# Nanobody designs against V-type ATP synthase subunit F

The target is V-type ATP synthase subunit F from a Cloacimonadota bacterium.

Target sequence: MRGKIAAIGEQDIIEPLKMVGVDIYPVTQTNVKEILLSIVNKGYSVVLIGEDSIEGIEELFLKLSLKPMPSIIPIPGKGKSKGFAYKRLREIIKKAVGTDILKEEQ

Starting nanobody, numbered sequentially like the target: QVQLVESGGGSVQAGGSLRLSCVASGDTPSIFTAGWFRQAPGKEREGVAALLWRTGITYYADSVKGRFTVSLDNAKNTVYLQMNSLKPEDTALYYCAAEMAGKGLGGFHGIPAYWGQGTQVTVSA

Computed backbone of the complex, before any changes:
Amino acid sequence: MRGKIAAIGEQDIIEPLKMVGVDIYPVTQTNVKEILLSIVNKGYSVVLIGEDSIEGIEELFLKLSLKPMPSIIPIPGKGKSKGFAYKRLREIIKKAVGTDILKEEQ
Amino acid sequence: QVQLVESGGGSVQAGGSLRLSCVASGDTPSIFTAGWFRQAPGKEREGVAALLWRTGITYYADSVKGRFTVSLDNAKNTVYLQMNSLKPEDTALYYCAAEMAGKGLGGFHGIPAYWGQGTQVTVSA
């Protein structure tokens, strides 16, 4: 009984999340707003968004962050991705949804 | 980890003003967003205003836009909510909340965010 997880961002940043069951939505600066608005109504419990993709849509990001669902979570962009760890992401999502809905790496 | 302490609540008559303060301590450089939420008795908690810590960009709920102002004093790590033209409908327990960057602590509602204990605002007709 778990909500789905989506990720929005540059393809190189979010593509690896596909291996653990996250629906990925690659975006550019020109379509990120449209894509984000479309997916917040698709029943996701968590939407991960690359910090670089928030630039230019900050007010929309804040508006959605004030809503109770889905949880909108910033994740590091390309210049900061070296410190981001799937283990920490897994623990955060597990606490939020009460189960580990990230699949193990293949 | 971050600790948040609200203050500034109280009772005022309609049309009055209050300023709430939220002092952040701990890992404040990692804060990504800060915001104010409120909950009236018998109602669900609702978002009031939020800001991005680094840029100062803000957003306001329609019910408070033009009356409330959220701001940040970086030197004091303090987020303010200036509330003007208060209405009885603004009566609620007001919470400060923070979402962290890069640590994966998540949004205000689904993944643990840091929350204050709340400060009561009561607006009488």

Every structure and binding change we discuss is a computer prediction, not a laboratory observation.

## I57S + K103S + L105T

This design ties in silico with its parent, the best sequence so far, which we keep. Binder Ser57 still meets target Glu58, and Ser103 retains a backbone hydrogen bond to target Arg88, which needs no particular side chain. Thr105 gives up only a glancing contact.

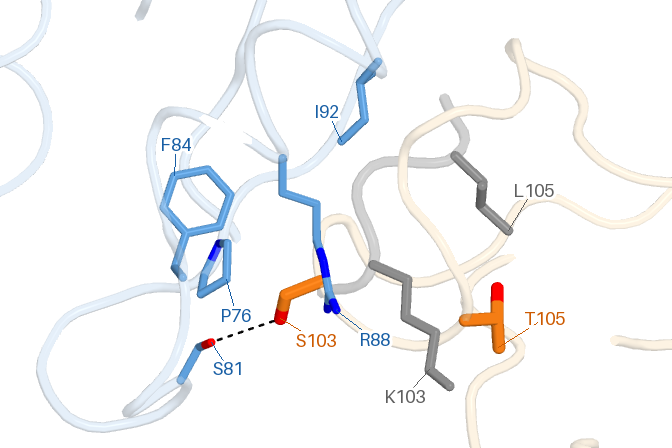
K103S + L105T near target Arg88 and Ile92, with old side chains gray, new ones orange and target residues blue. Dashes in these pictures mark polar contacts in a single prediction; the text counts only contacts that most of the models share.

## E99W + H109Y

The pair underperforms in silico. In CDR3, Glu99 rests against target Pro74, whereas the bulkier tryptophan lies against Ser65. Tyr109 adds only a brush with target Ala96, perhaps too little to compensate.

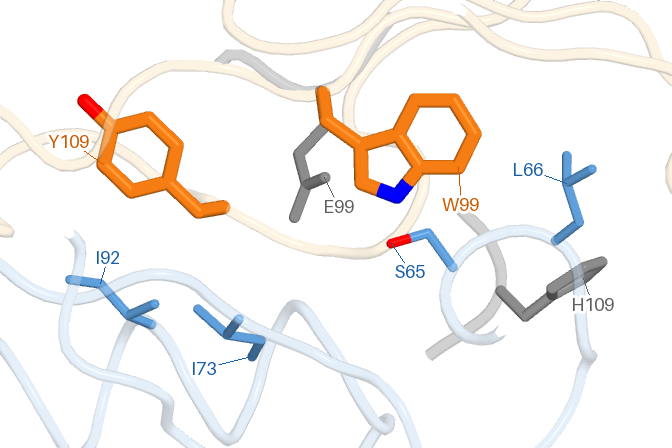
E99W + H109Y near target Ser65 and Ile73, with the old binder overlaid on the new pose.

## Y59P + G110S

In silico, this design underperforms badly, and the model cannot place it reliably. The parent's Tyr59, in CDR2, covers Leu62, Lys63 and Leu66 on a target helix. Proline lacks that reach and constrains the backbone, though replacing flexible Gly110 may also matter.

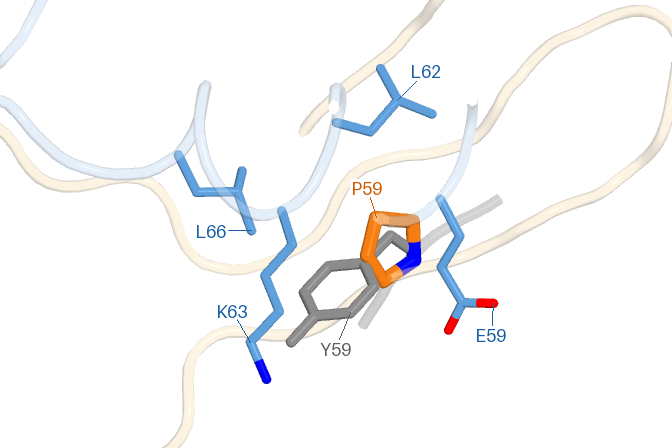
Y59P beside target Leu62, Lys63 and Leu66.

## Y59W + I111M

Here the design underperforms in silico. Trp59 covers the same helix residues as tyrosine, but Met111 loses isoleucine's light touch on target Ser71 and Ile73. The binder also repositions, so keeping an aromatic at 59 does not guarantee the same fit.

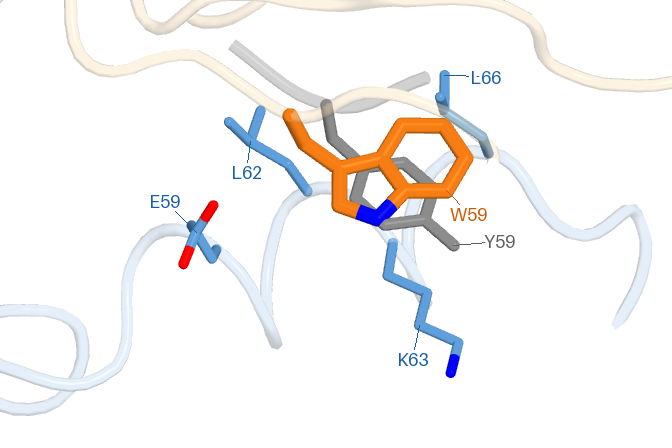
Y59W beside target Leu62, Lys63 and Leu66.

## E99Q + H109P

The result in silico is a draw, and the parent stays. Gln99 trades glutamate's contact with target Pro74 for a hydrogen bond to the Ile72 backbone. Pro109 only grazes target Pro68 and Met69.

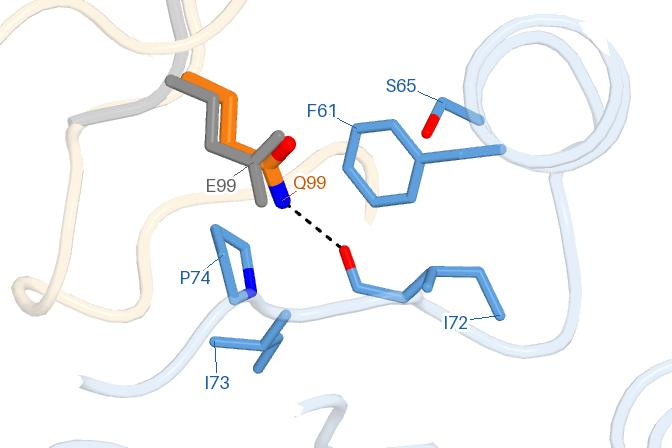
E99Q near target Ile72 and Pro74.

## T55S + I111F

This design outperforms the parent in silico and takes its place. Binder position 55 makes no lasting contact before or after. In CDR3, Phe111 settles against target Ser65, where isoleucine only skimmed Ser71 and Ile73. The ring's broad surface is the likelier contributor, though the mutations are not tested separately.

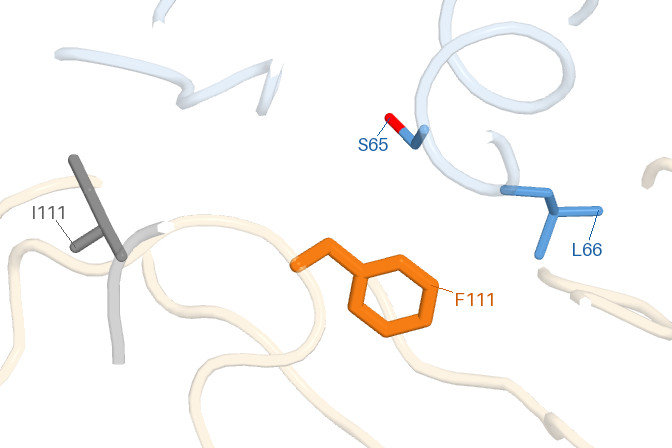
I111F near target Ser65 and Leu66, with the old binder overlaid on the new pose.

## G102E + F108H

Against the new parent, these mutations underperform in silico. Glu102 gains contact with target Pro76, but His108 abandons the Ile73, Ile75 and Ile92 patch that phenylalanine covers. A polar ring probably suits those greasy side chains poorly. The binder moves, and its Glu99 and Phe111 lose their contacts too.

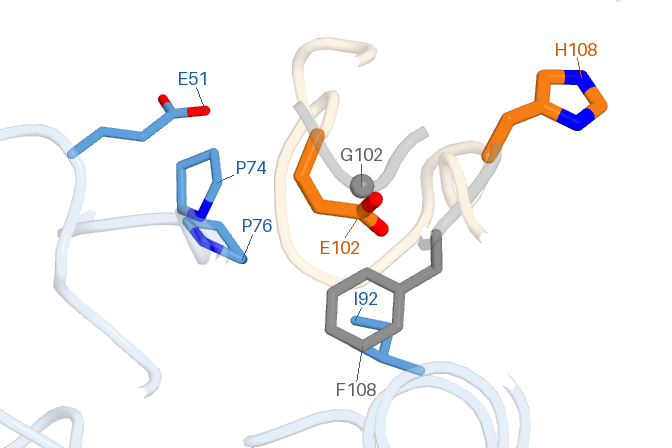
G102E + F108H near target Pro76 and Ile92, with the old binder overlaid on the new pose.

## T58F + Y59K + G104S

We see this design underperform severely in silico, with no trustworthy binding geometry. Binder Thr58 and Gly104 are marginal contacts in the parent, while Tyr59 is central. Lysine there would put positive charge near target Lys63 and the helix leucines, a plausible but unproven cause.

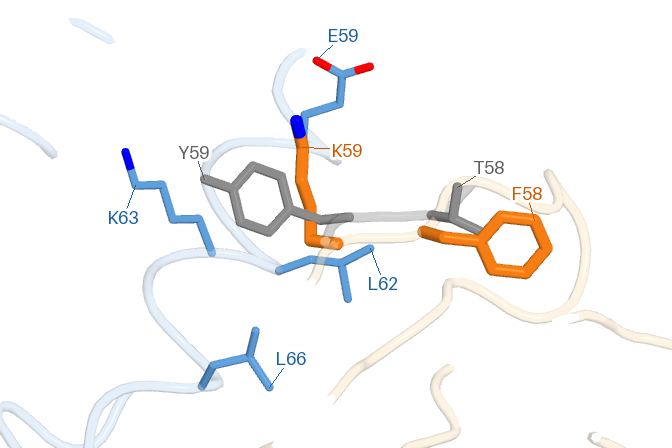
T58F + Y59K beside target Glu59, Leu62, Lys63 and Leu66.

## G102D + F111E

The acidic pair underperforms in silico. Binder Asp102 hardly reaches target Arg88, and Glu111 loses the ring's contact with Ser65. The binder finds other contacts as it shifts, but these apparently do not make up the loss.

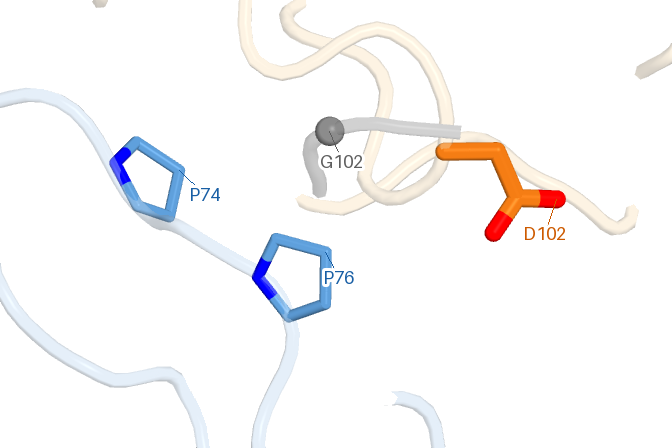
G102D near target Pro74 and Pro76.

## E99Q + G102L + L105D

In silico, this combination outperforms the parent, and we carry all three mutations forward. Gln99 again bonds to the target's Ile72 backbone. Leu102 reaches target Leu89, a hydrophobic contact glycine cannot offer, while Asp105 sits loosely near the positive Arg88 and Lys95.

Binder Tyr59, Phe108 and Phe111 also gain target Glu59, Ala96 and Leu66, respectively. Leu102 is an appealing explanation, but the credit belongs to the set.

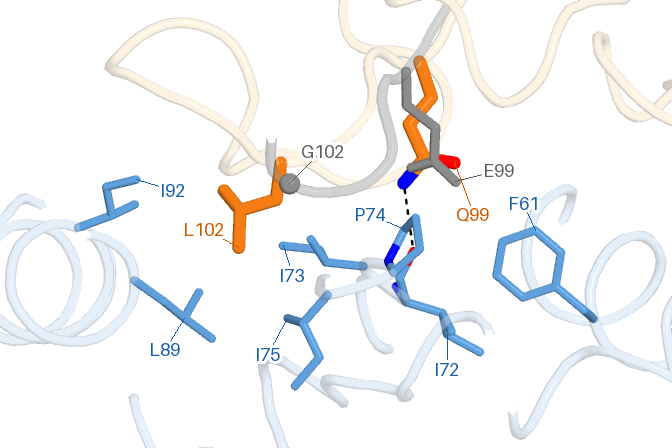
E99Q + G102L near target Ile72, Pro74 and Leu89.

## L52S + L102Y

This design underperforms its new parent in silico. Tyr102 keeps target Leu89 and adds Ile92 and a backbone hydrogen bond with Pro74. In CDR2, however, Leu52 lies across target Glu58, Phe61 and Leu62, and little serine mostly withdraws. That lost nonpolar cover may outweigh the gains.

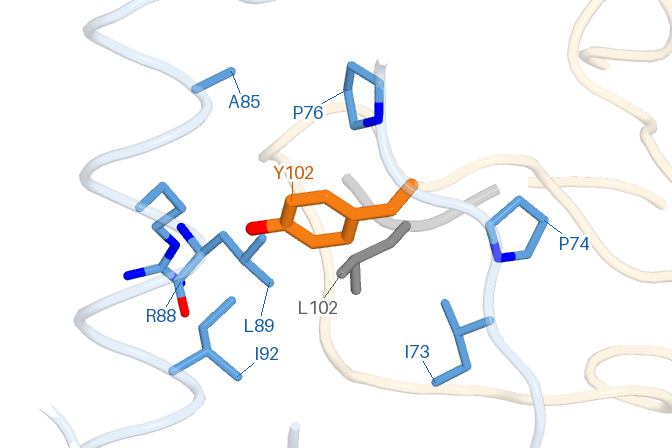
L102Y near target Pro74, Leu89 and Ile92.

## L52P + L102F

These mutations also underperform in silico. Phe102 spreads over target Pro76, Leu89 and Ile92, yet Pro52 keeps only faint contact with Leu62. Both aromatics at binder position 102 arrive alongside the loss of Leu52, so we cannot judge them alone.

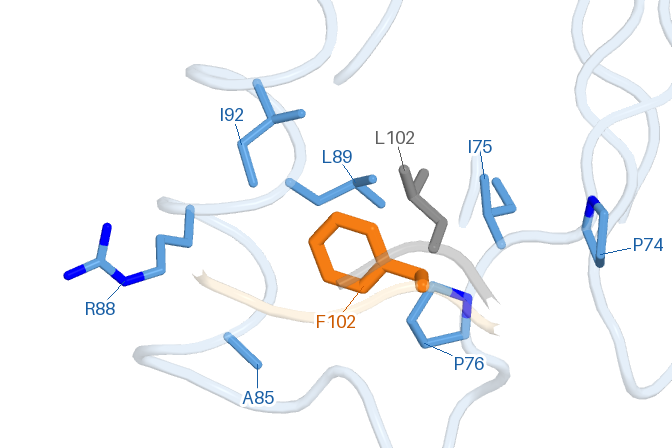
L102F near target Pro76, Leu89 and Ile92.

## L51I + G107Q

The design holds level in silico, so neither mutation is kept. Binder Ile51 skims target Leu62 just as leucine does, and Gln107 gives up glycine's slight contact with Ile73. Both positions look peripheral.

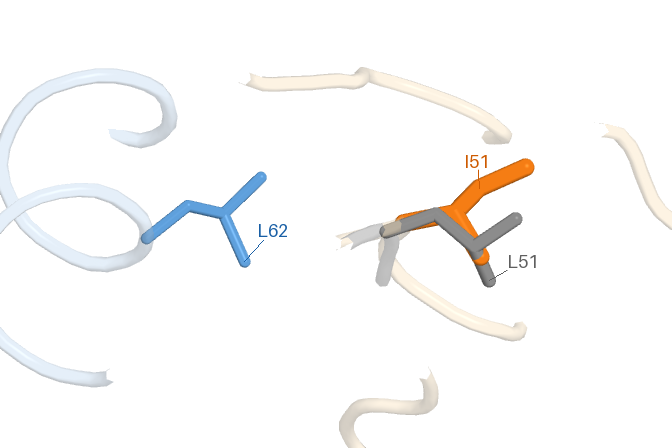
L51I beside target Leu62.

## A50V + Q99D

This pair underperforms by a wide margin in silico. Binder Val50 adds target Leu62 to alanine's contact with Leu66, but Asp99 loses the Ile72 hydrogen bond. Aspartate is shorter than glutamine and lacks its amide donor. Binder Phe111 also comes off the helix, and Phe108 leaves target Leu48, suggesting a wider disturbance of CDR3.

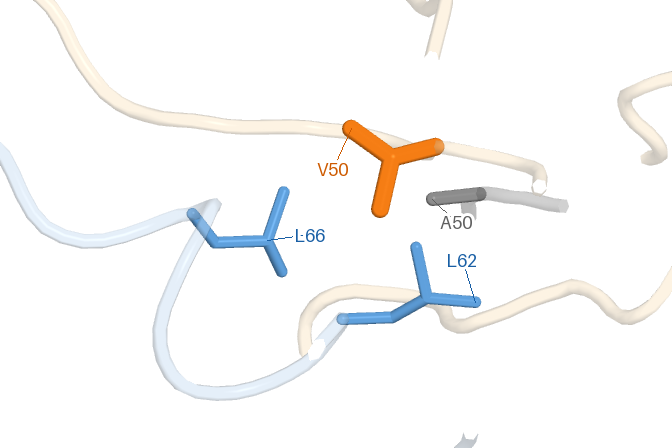
A50V beside target Leu62 and Leu66.

## F32L + T33A + Y59L

The design underperforms heavily in silico, and its placement is too uncertain to read contacts from. In the parent's CDR1, Phe32 spans target Glu51, Ile54, Phe61 and Pro74, while Thr33 makes little contact. Swapping both Phe32 and Tyr59 for leucine probably removes too much contact surface.

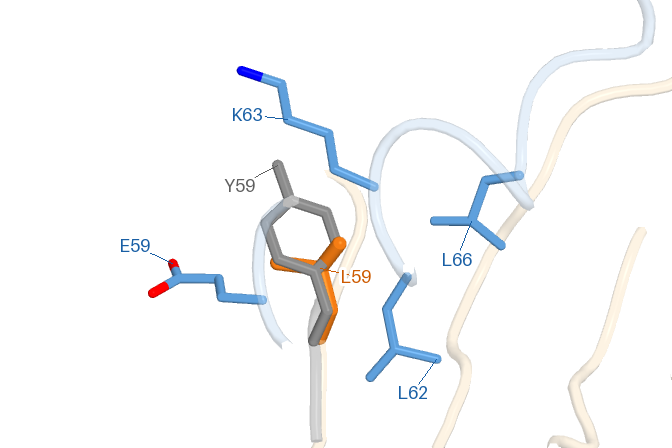
Y59L beside target Glu59, Leu62, Lys63 and Leu66.

## Y59I + Q99V + F111S

Here the design greatly underperforms in silico. Ile59 retains most of tyrosine's helix contacts, but Val99 cannot make the side-chain hydrogen bond to target Ile72, and Ser111 lets go of Ser65 and Leu66. The binder shifts and its Phe108 loses target Leu48 and Ile73, so several supports weaken together.

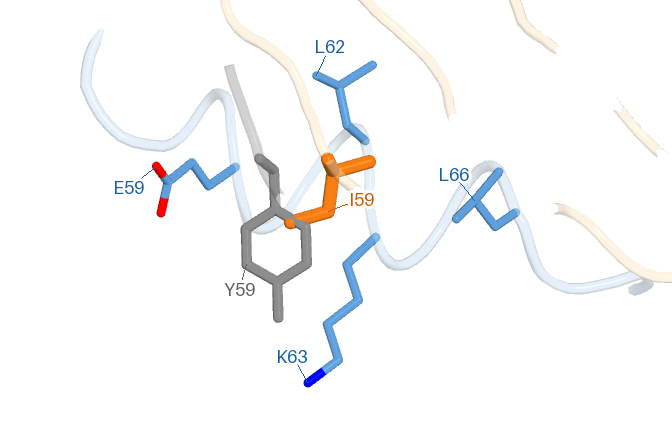
Y59I beside target Glu59, Leu62, Lys63 and Leu66.

## F32L + Y59W + L102V

In silico, this trio underperforms sharply. Trp59 preserves tyrosine's contacts, but Leu32 merely brushes target Phe61 and Pro74, and Val102 falls short of Leu89. The smaller side chains remain hydrophobic, which suggests that reach matters too.

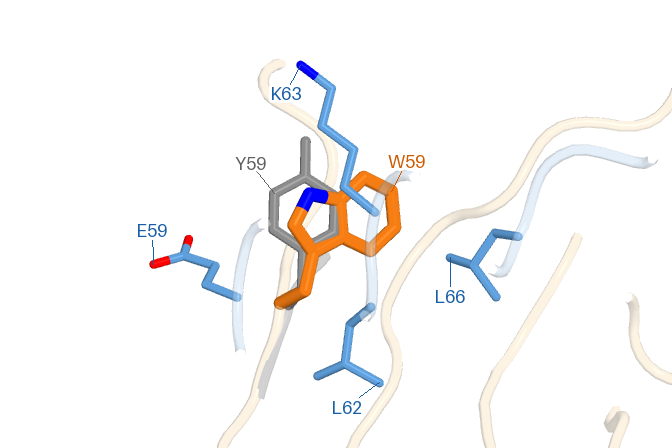
Y59W beside target Glu59, Leu62, Lys63 and Leu66.

## T33N + F108L

The design underperforms in silico. Binder Asn33 stays marginal, like threonine. Phe108 nestles among target Leu48, Ile73, Ile92 and Ala96, whereas leucine keeps just a trace of contact with Ile92. Together with the histidine design, this suggests the patch needs both bulk and nonpolar character.

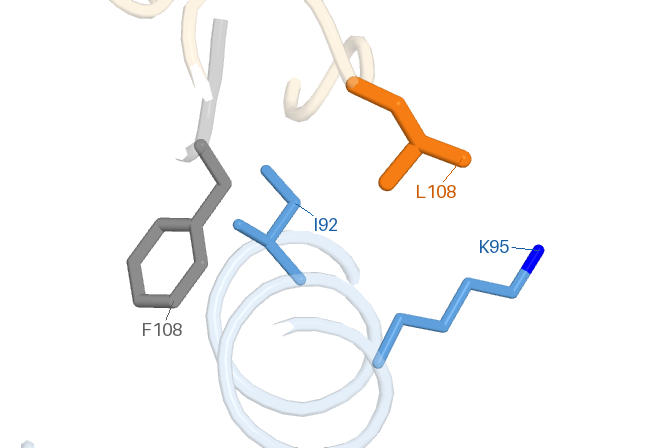
F108L near target Ile92 and Lys95, with the old binder overlaid on the new pose.

## The resulting nanobody

The best design carries T55S + E99Q + G102L + L105D + I111F. It far outperforms the starting nanobody in silico, and its interface is predicted with confidence.

Final sequence: QVQLVESGGGSVQAGGSLRLSCVASGDTPSIFTAGWFRQAPGKEREGVAALLWRSGITYYADSVKGRFTVSLDNAKNTVYLQMNSLKPEDTALYYCAAQMALKGDGGFHGFPAYWGQGTQVTVSA

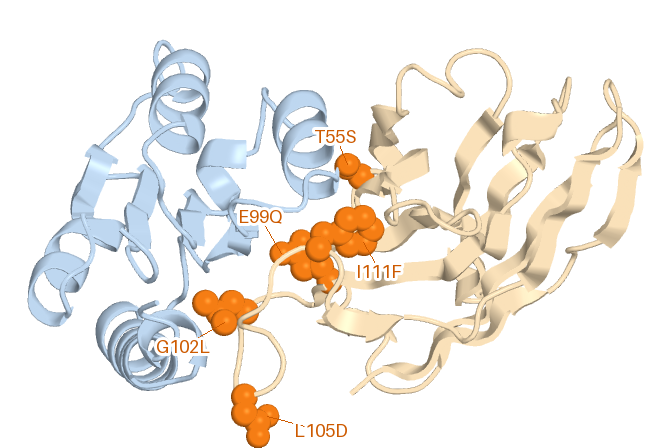
The final complex, with the target pale blue, the binder pale orange and side chains that differ from the start as orange spheres.

## What this target wants

The predictions favor broad nonpolar cover of the target helix bearing Phe61, Leu62 and Leu66. The binder supplies it with aromatic Phe32, Tyr59 and Phe111 and aliphatic Leu52, supported by Phe37, Ala50 and Ile57.

They also favor a CDR3 that fills the neighboring hydrophobic surface: a large nonpolar ring at 108 against target Leu48, Ile73, Ile92 and Ala96, and a side chain at 102 long enough to reach Leu89. Glutamine at binder position 99 offers a hydrogen bond to the target's Ile72 backbone, although it brings no gain when paired with H109P.

The predictions argue against shrinking binder residues 32, 52 or 108, putting polar groups at 108 or 111, or placing an acid at 102. Every design that replaces Tyr59 underperforms, even with tryptophan. Because mutations always come in groups, these preferences are inferences about individual positions.